# Designing a nanobody against a YCII-related domain

The target is a YCII-related domain-containing protein from Actinomycetes.

Target sequence: MKYLVMVQGTQADYASQRGDATAQPPLWTEEEIQAMFAHMGAINDDLSESGELVDMNGLLEPAKARLVSRGADGEVVITDGPYGETKEVMAGYWVVDCASLDRVTEIAARVTACPVPKGAPEYPVVIRPIGDGGGDV

Starting nanobody, numbered sequentially along its chain: QVQLQESGGGLVQPGGSLRLSCIASGRTDGIDVVGWFRQVPGKERTFVSGIYTDDDDTYYVNSVKGRFTISRDRAKNTVYLQMNSLKPEDTAVYYCAARSYSKWRIYWGQGTQVTVSS

All structures and binding effects here are computed predictions, not measurements, and may be mistaken.

## CDR3 and its neighbors

What happens on changing the binder's tryptophan 104 to leucine? This CDR3 residue fills a largely nonpolar patch including the target's Val7, Phe37, Met40, Met56 and Trp94.

Predicted binding is weaker. Leucine keeps only the methionines, so it is probably too small for the patch.

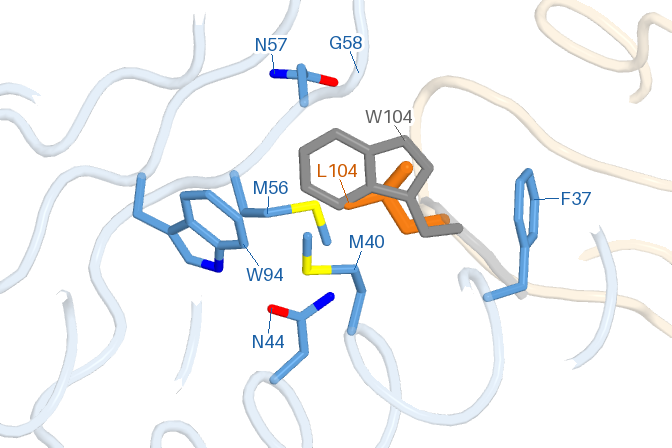
Tryptophan 104 to leucine near the target's Phe37, Met40, Met56 and Trp94, with the old side chain gray, the new one orange and target residues blue. Each close-up shows one of several predicted models, with close polar atoms joined by dashes; the text goes by what most predictions agree on, which may be fewer bonds.

How does the starting design fare with valine 33 to isoleucine, tyrosine 101 to tryptophan, arginine 105 to lysine and isoleucine 106 to serine? Val33, in CDR1, has no lasting contact. In CDR3, Tyr101 meets the target's Tyr14, Gln17 and Phe37, Arg105 pairs with Asp45, and Ile106 rests against Gln34.

It is predicted to bind better and becomes the best design so far. In a shifted pose, Trp101 lies against the target's Gln17, Met36, Phe37 and Leu60, and Ser106 hydrogen-bonds to Gln34. Ile33 makes no steady contact, and Lys105 loses the salt bridge. The broader ring and new hydrogen bond may help, but no substitution is isolated.

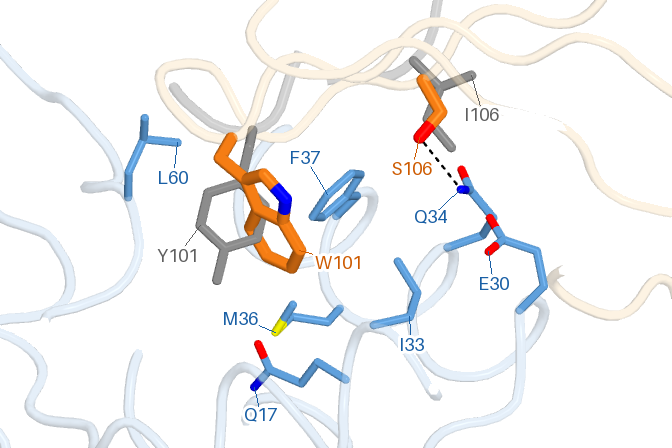
Tyrosine 101 to tryptophan and isoleucine 106 to serine near the target's Gln17, Gln34, Met36 and Phe37.

What about aspartate 54 to serine, in CDR2, where the aspartate only grazes the target's Leu60?

Predicted binding is about the same, and Asp54 stays. Serine makes no lasting contact, suggesting that this position matters little in this pose.

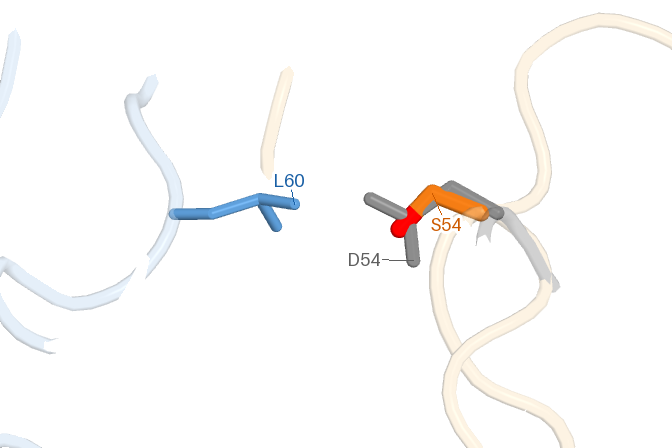
Aspartate 54 to serine beside the target's Leu60.

What follows from valine 34 to leucine, arginine 99 to glycine, tryptophan 101 to phenylalanine and serine 106 to isoleucine? Val34 has no steady contact, Arg99 pairs with the target's Glu30, Trp101 covers Met36 and Phe37, and Ser106 bonds to Gln34.

Predicted binding is far weaker, and no reliable placement of the binder emerges. Removing a salt bridge and a hydrogen bond while shrinking a ring could explain this, though the effects cannot be separated.

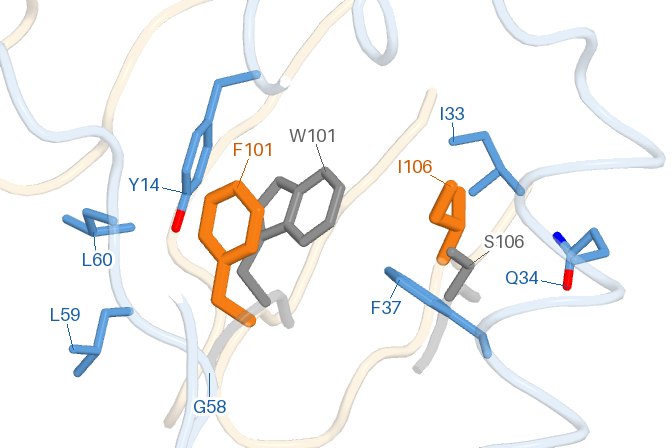
Tryptophan 101 to phenylalanine and serine 106 to isoleucine near the target's Gln34, Phe37 and Leu60.

How does tryptophan 104 to phenylalanine compare? The tryptophan now contacts the target's Phe37, Met40, Met56, Gly58 and Trp94.

Predicted binding is essentially unchanged, so Trp104 remains. Phenylalanine keeps Phe37 and both methionines, which may suffice here, and the binder's Tyr59 gains a hydrogen bond to the target's Glu61.

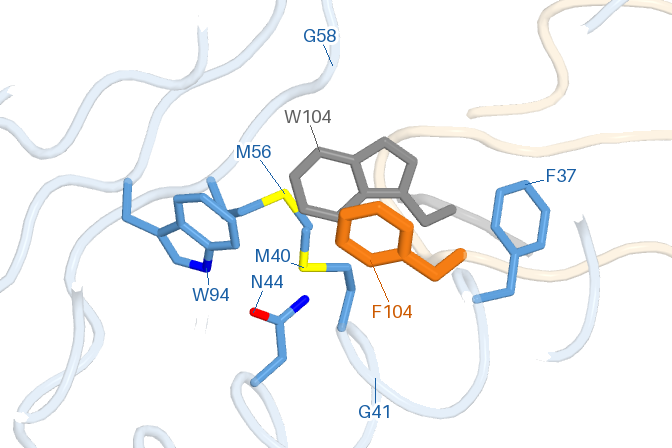
Tryptophan 104 to phenylalanine near the target's Phe37, Met40 and Met56.

Consider tyrosine 52 to arginine, tryptophan 101 to phenylalanine, tryptophan 104 to tyrosine and serine 106 to aspartate: what do they do together? Tyr52, in CDR2, hydrogen-bonds to the target's Arg18 and Glu61. The tryptophans share the target's Phe37, and Ser106 bonds to Gln34.

The design is predicted to bind worse. The pose moves, and Tyr104 lacks contact with the target's Met56 and Trp94. Arg52 pairs with the target's Asp20 but sits near Arg18, while Asp106 approaches Glu30. Like-charge repulsion plausibly adds to the lost packing.

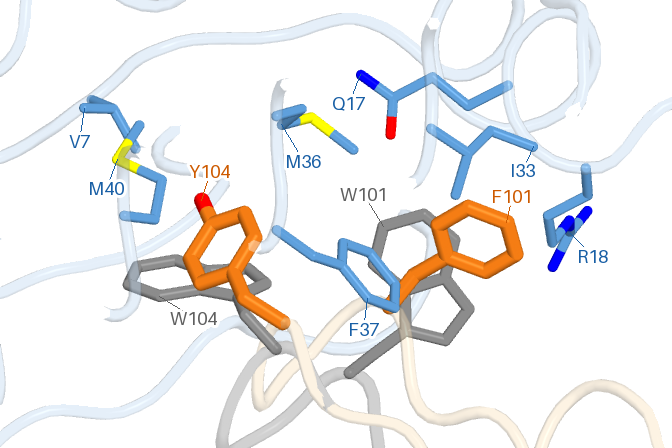
Tryptophan 104 to tyrosine and tryptophan 101 to phenylalanine near the target's Ile33, Met36, Phe37 and Met40.

## CDR2 and CDR3 around the target's Arg18 and Phe37

What results from aspartate 54 to phenylalanine, aspartate 55 to isoleucine, tyrosine 59 to glutamine and tryptophan 101 to threonine? Asp54 skims the target's Leu60, Asp55 pairs with Lys64, Tyr59 lies against Arg18 and Asp20, and Trp101 spans Gln17, Met36, Phe37 and Leu60.

Predicted binding is much weaker. In an altered pose, Gln59 bonds to the target's Arg18 backbone, but Phe54 and Ile55 make only glancing contact, and Thr101 retains just Phe37. Losing both the ring and the salt bridge probably contributes.

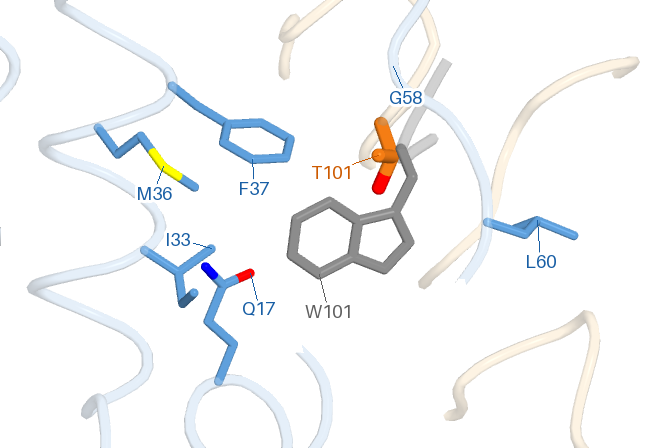
Tryptophan 101 to threonine near the target's Gln17, Met36, Phe37 and Leu60.

What does serine 100 to aspartate do, at a CDR3 position with no steady target contact?

This design is predicted to bind better and is carried forward. Asp100 only brushes the target's Phe37, so its own contacts do not explain the gain. The binder resettles, however: its framework Phe37 meets the target's Gln34, its Phe47 meets Glu30 and Glu31, and its Glu44 leaves the like-charged Glu31. The benefit may be indirect.

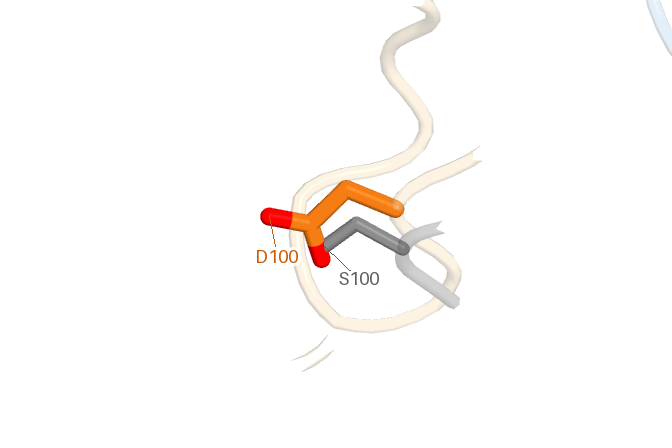
Serine 100 to aspartate, with no target residue near enough to draw.

Where do aspartate 55 to histidine, aspartate 57 to lysine, lysine 103 to histidine and serine 106 to asparagine lead? Both CDR2 aspartates now pair with the target's Arg18, Lys103 grazes Asn44 and Met56, and Ser106 bonds to Gln34.

The design is predicted to bind far worse. His55 and Lys57 trade the salt bridges for hydrogen bonds to the target's Arg18 and Gly19 backbone, respectively. His103 remains peripheral, and Asn106 still bonds to Gln34. Lost charge pairing is a plausible cause, but is not tested alone.

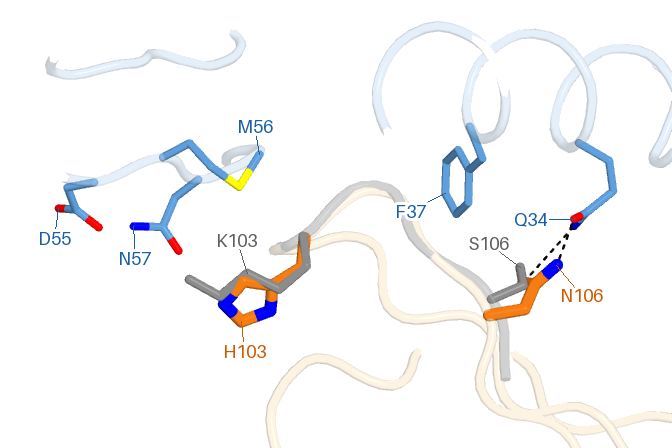
Lysine 103 to histidine and serine 106 to asparagine near the target's Gln34, Met56 and Asn57.

What is the effect of arginine 99 to lysine? The arginine pairs with the target's Glu30 and leans on Ile33 and Phe37.

Predicted binding is weaker. Lysine keeps the salt bridge but loses the packing, and the pose shifts, undoing the recently gained framework contacts. Arginine's broad, flat tip apparently supplies more than charge.

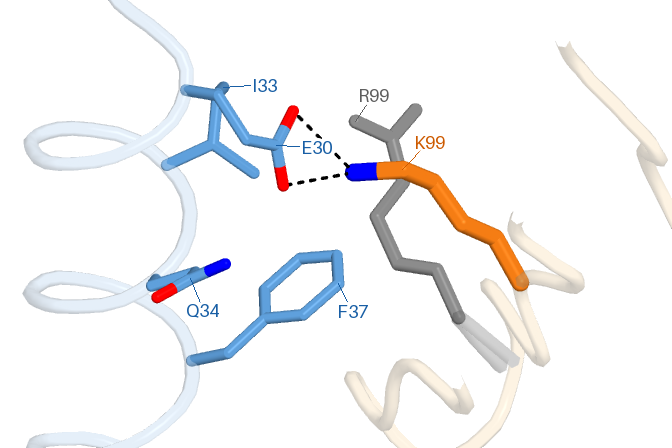
Arginine 99 to lysine near the target's Glu30, Ile33 and Phe37.

How does tryptophan 104 to phenylalanine fare with Asp100 present? The tryptophan now reaches the target's Val7 and Gly92 as well as Phe37, Met40, Met56, Gly58 and Trp94.

This time the design is predicted to bind worse. Phenylalanine misses Val7 and Gly92, suggesting that this pose makes fuller use of the larger ring.

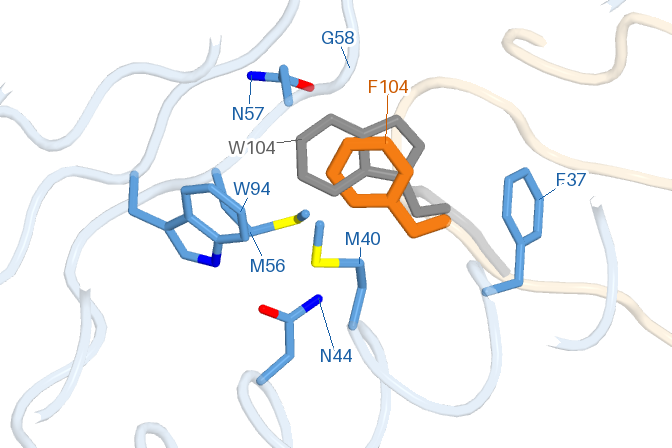
Tryptophan 104 to phenylalanine near the target's Phe37, Met40, Met56 and Trp94.

What about serine 106 to asparagine alone, at the hydrogen bond to the target's Gln34?

Predicted binding is far weaker. Asparagine only skims Gln34, and the binder's Trp101 loses the target's Gln17 and Met36. The larger side chain may unsettle the loop. It could also account for much of the earlier loss in the round that included it, although the hydrogen bond survives there.

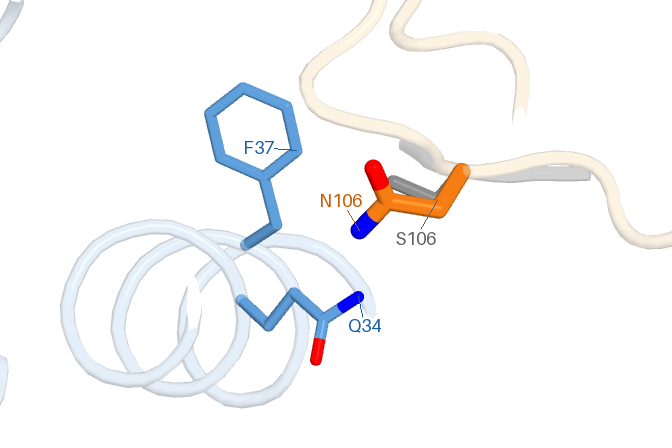
Serine 106 to asparagine beside the target's Gln34 and Phe37.

What comes of tyrosine 52 to methionine, aspartate 55 to phenylalanine, tyrosine 59 to asparagine and serine 106 to arginine? Tyr52 rests on the target's Arg18 and bonds to its backbone, Asp55 pairs with that arginine, Tyr59 grazes it, and Ser106 bonds to Gln34.

The design is predicted to bind much worse. Arg106 keeps the Gln34 bond and pairs with the target's Glu30. Met52 only packs against Arg18, however, Phe55 and Asn59 scarcely engage, and the binder's Asp55 and Asp57 salt bridges both vanish. Those losses may outweigh the new pairing.

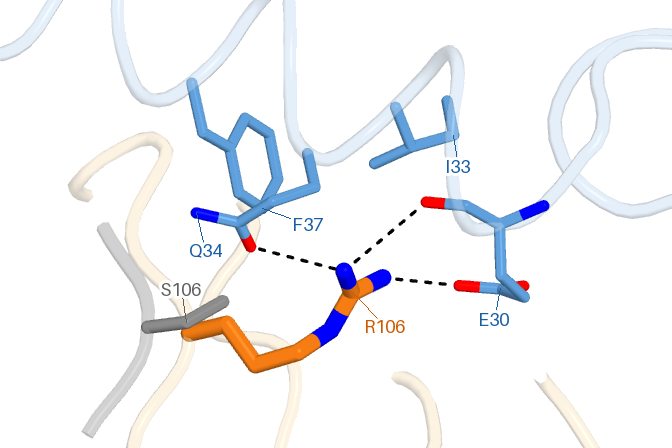
Serine 106 to arginine near the target's Glu30 and Gln34.

## The polar edges

What does tyrosine 59 to lysine bring? This CDR2 tyrosine lightly touches the target's Arg18, Gly19 and Asp20.

Predicted binding is stronger, making this the best design so far. Lysine hydrogen-bonds to the Arg18 backbone and forms a salt bridge with the target's Glu30. Its flexible, positive side chain probably suits these acceptors better than a loosely placed ring.

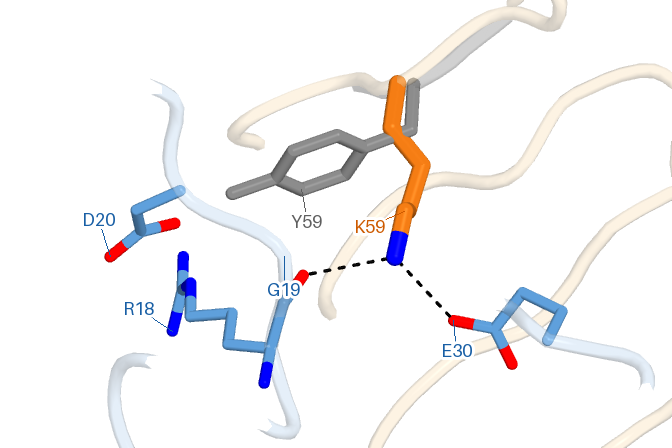
Tyrosine 59 to lysine near the target's Arg18, Asp20 and Glu30.

How about tyrosine 52 to tryptophan, where tyrosine lies against the target's Arg18 and bonds to its backbone?

Predicted binding hardly changes, and Tyr52 stays. Tryptophan keeps the packing without the hydrogen bond, so that bond may be dispensable or offset by the broader ring.

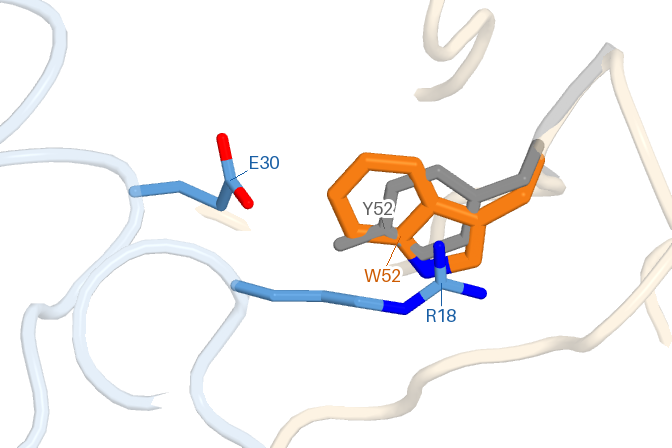
Tyrosine 52 to tryptophan near the target's Arg18 and Glu30.

What happens with lysine 105 to arginine, where lysine just brushes the target's Phe37?

The design is predicted to bind about as well, and Lys105 is retained. Arginine restores the starting salt bridge to the target's Asp45, but competition from water may leave little net gain.

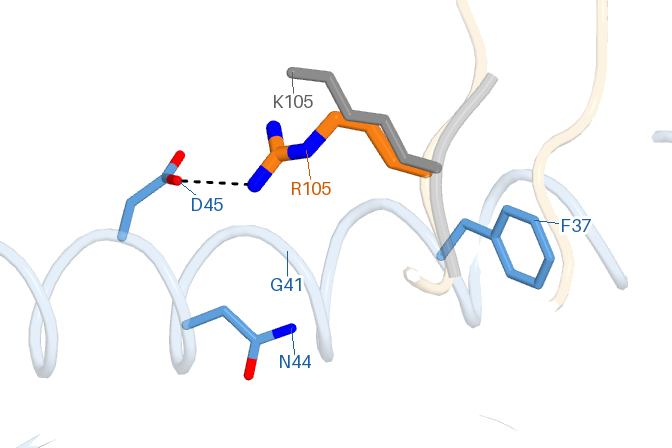
Lysine 105 to arginine near the target's Phe37 and Asp45.

## What this target wants

The best design overall carries valine 33 to isoleucine, tyrosine 59 to lysine, serine 100 to aspartate, tyrosine 101 to tryptophan, arginine 105 to lysine and isoleucine 106 to serine. It is predicted to bind far better than the start, with a confidently modelled interface.

Final sequence: QVQLQESGGGLVQPGGSLRLSCIASGRTDGIDIVGWFRQVPGKERTFVSGIYTDDDDTKYVNSVKGRFTISRDRAKNTVYLQMNSLKPEDTAVYYCAARDWSKWKSYWGQGTQVTVSS

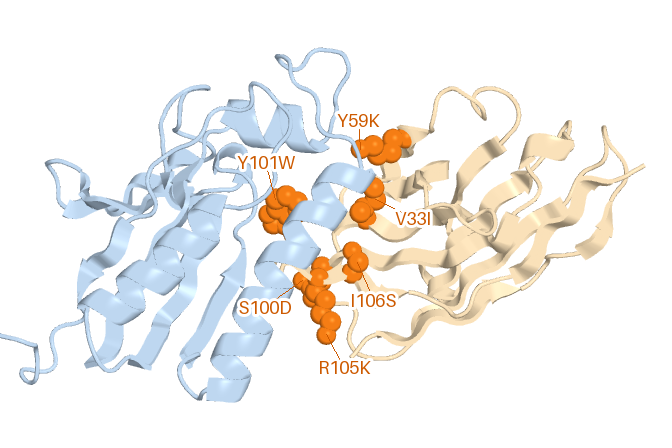
The whole final complex, with the target pale blue, the binder pale orange and side chains that differ from the start as orange spheres.

The predictions favor large aromatics around the target's Phe37: binder Trp104 against Met40, Met56 and Trp94, and probably Trp101 against Ile33 and Met36. They favor binder Arg99 and Lys59 opposite the target's Glu30, a small polar Ser106 at Gln34, and Asp100, seemingly for its effect on the pose. With less isolated evidence, they support an aromatic at binder position 52 and aspartates at 55 and 57 facing the target's Arg18. Binder positions 54 and 105 tolerate the swaps tried alone.

They disfavor smaller side chains at binder position 104, lysine at 99, asparagine at 106, and combinations that strip away CDR2's salt bridges or bring like charges together.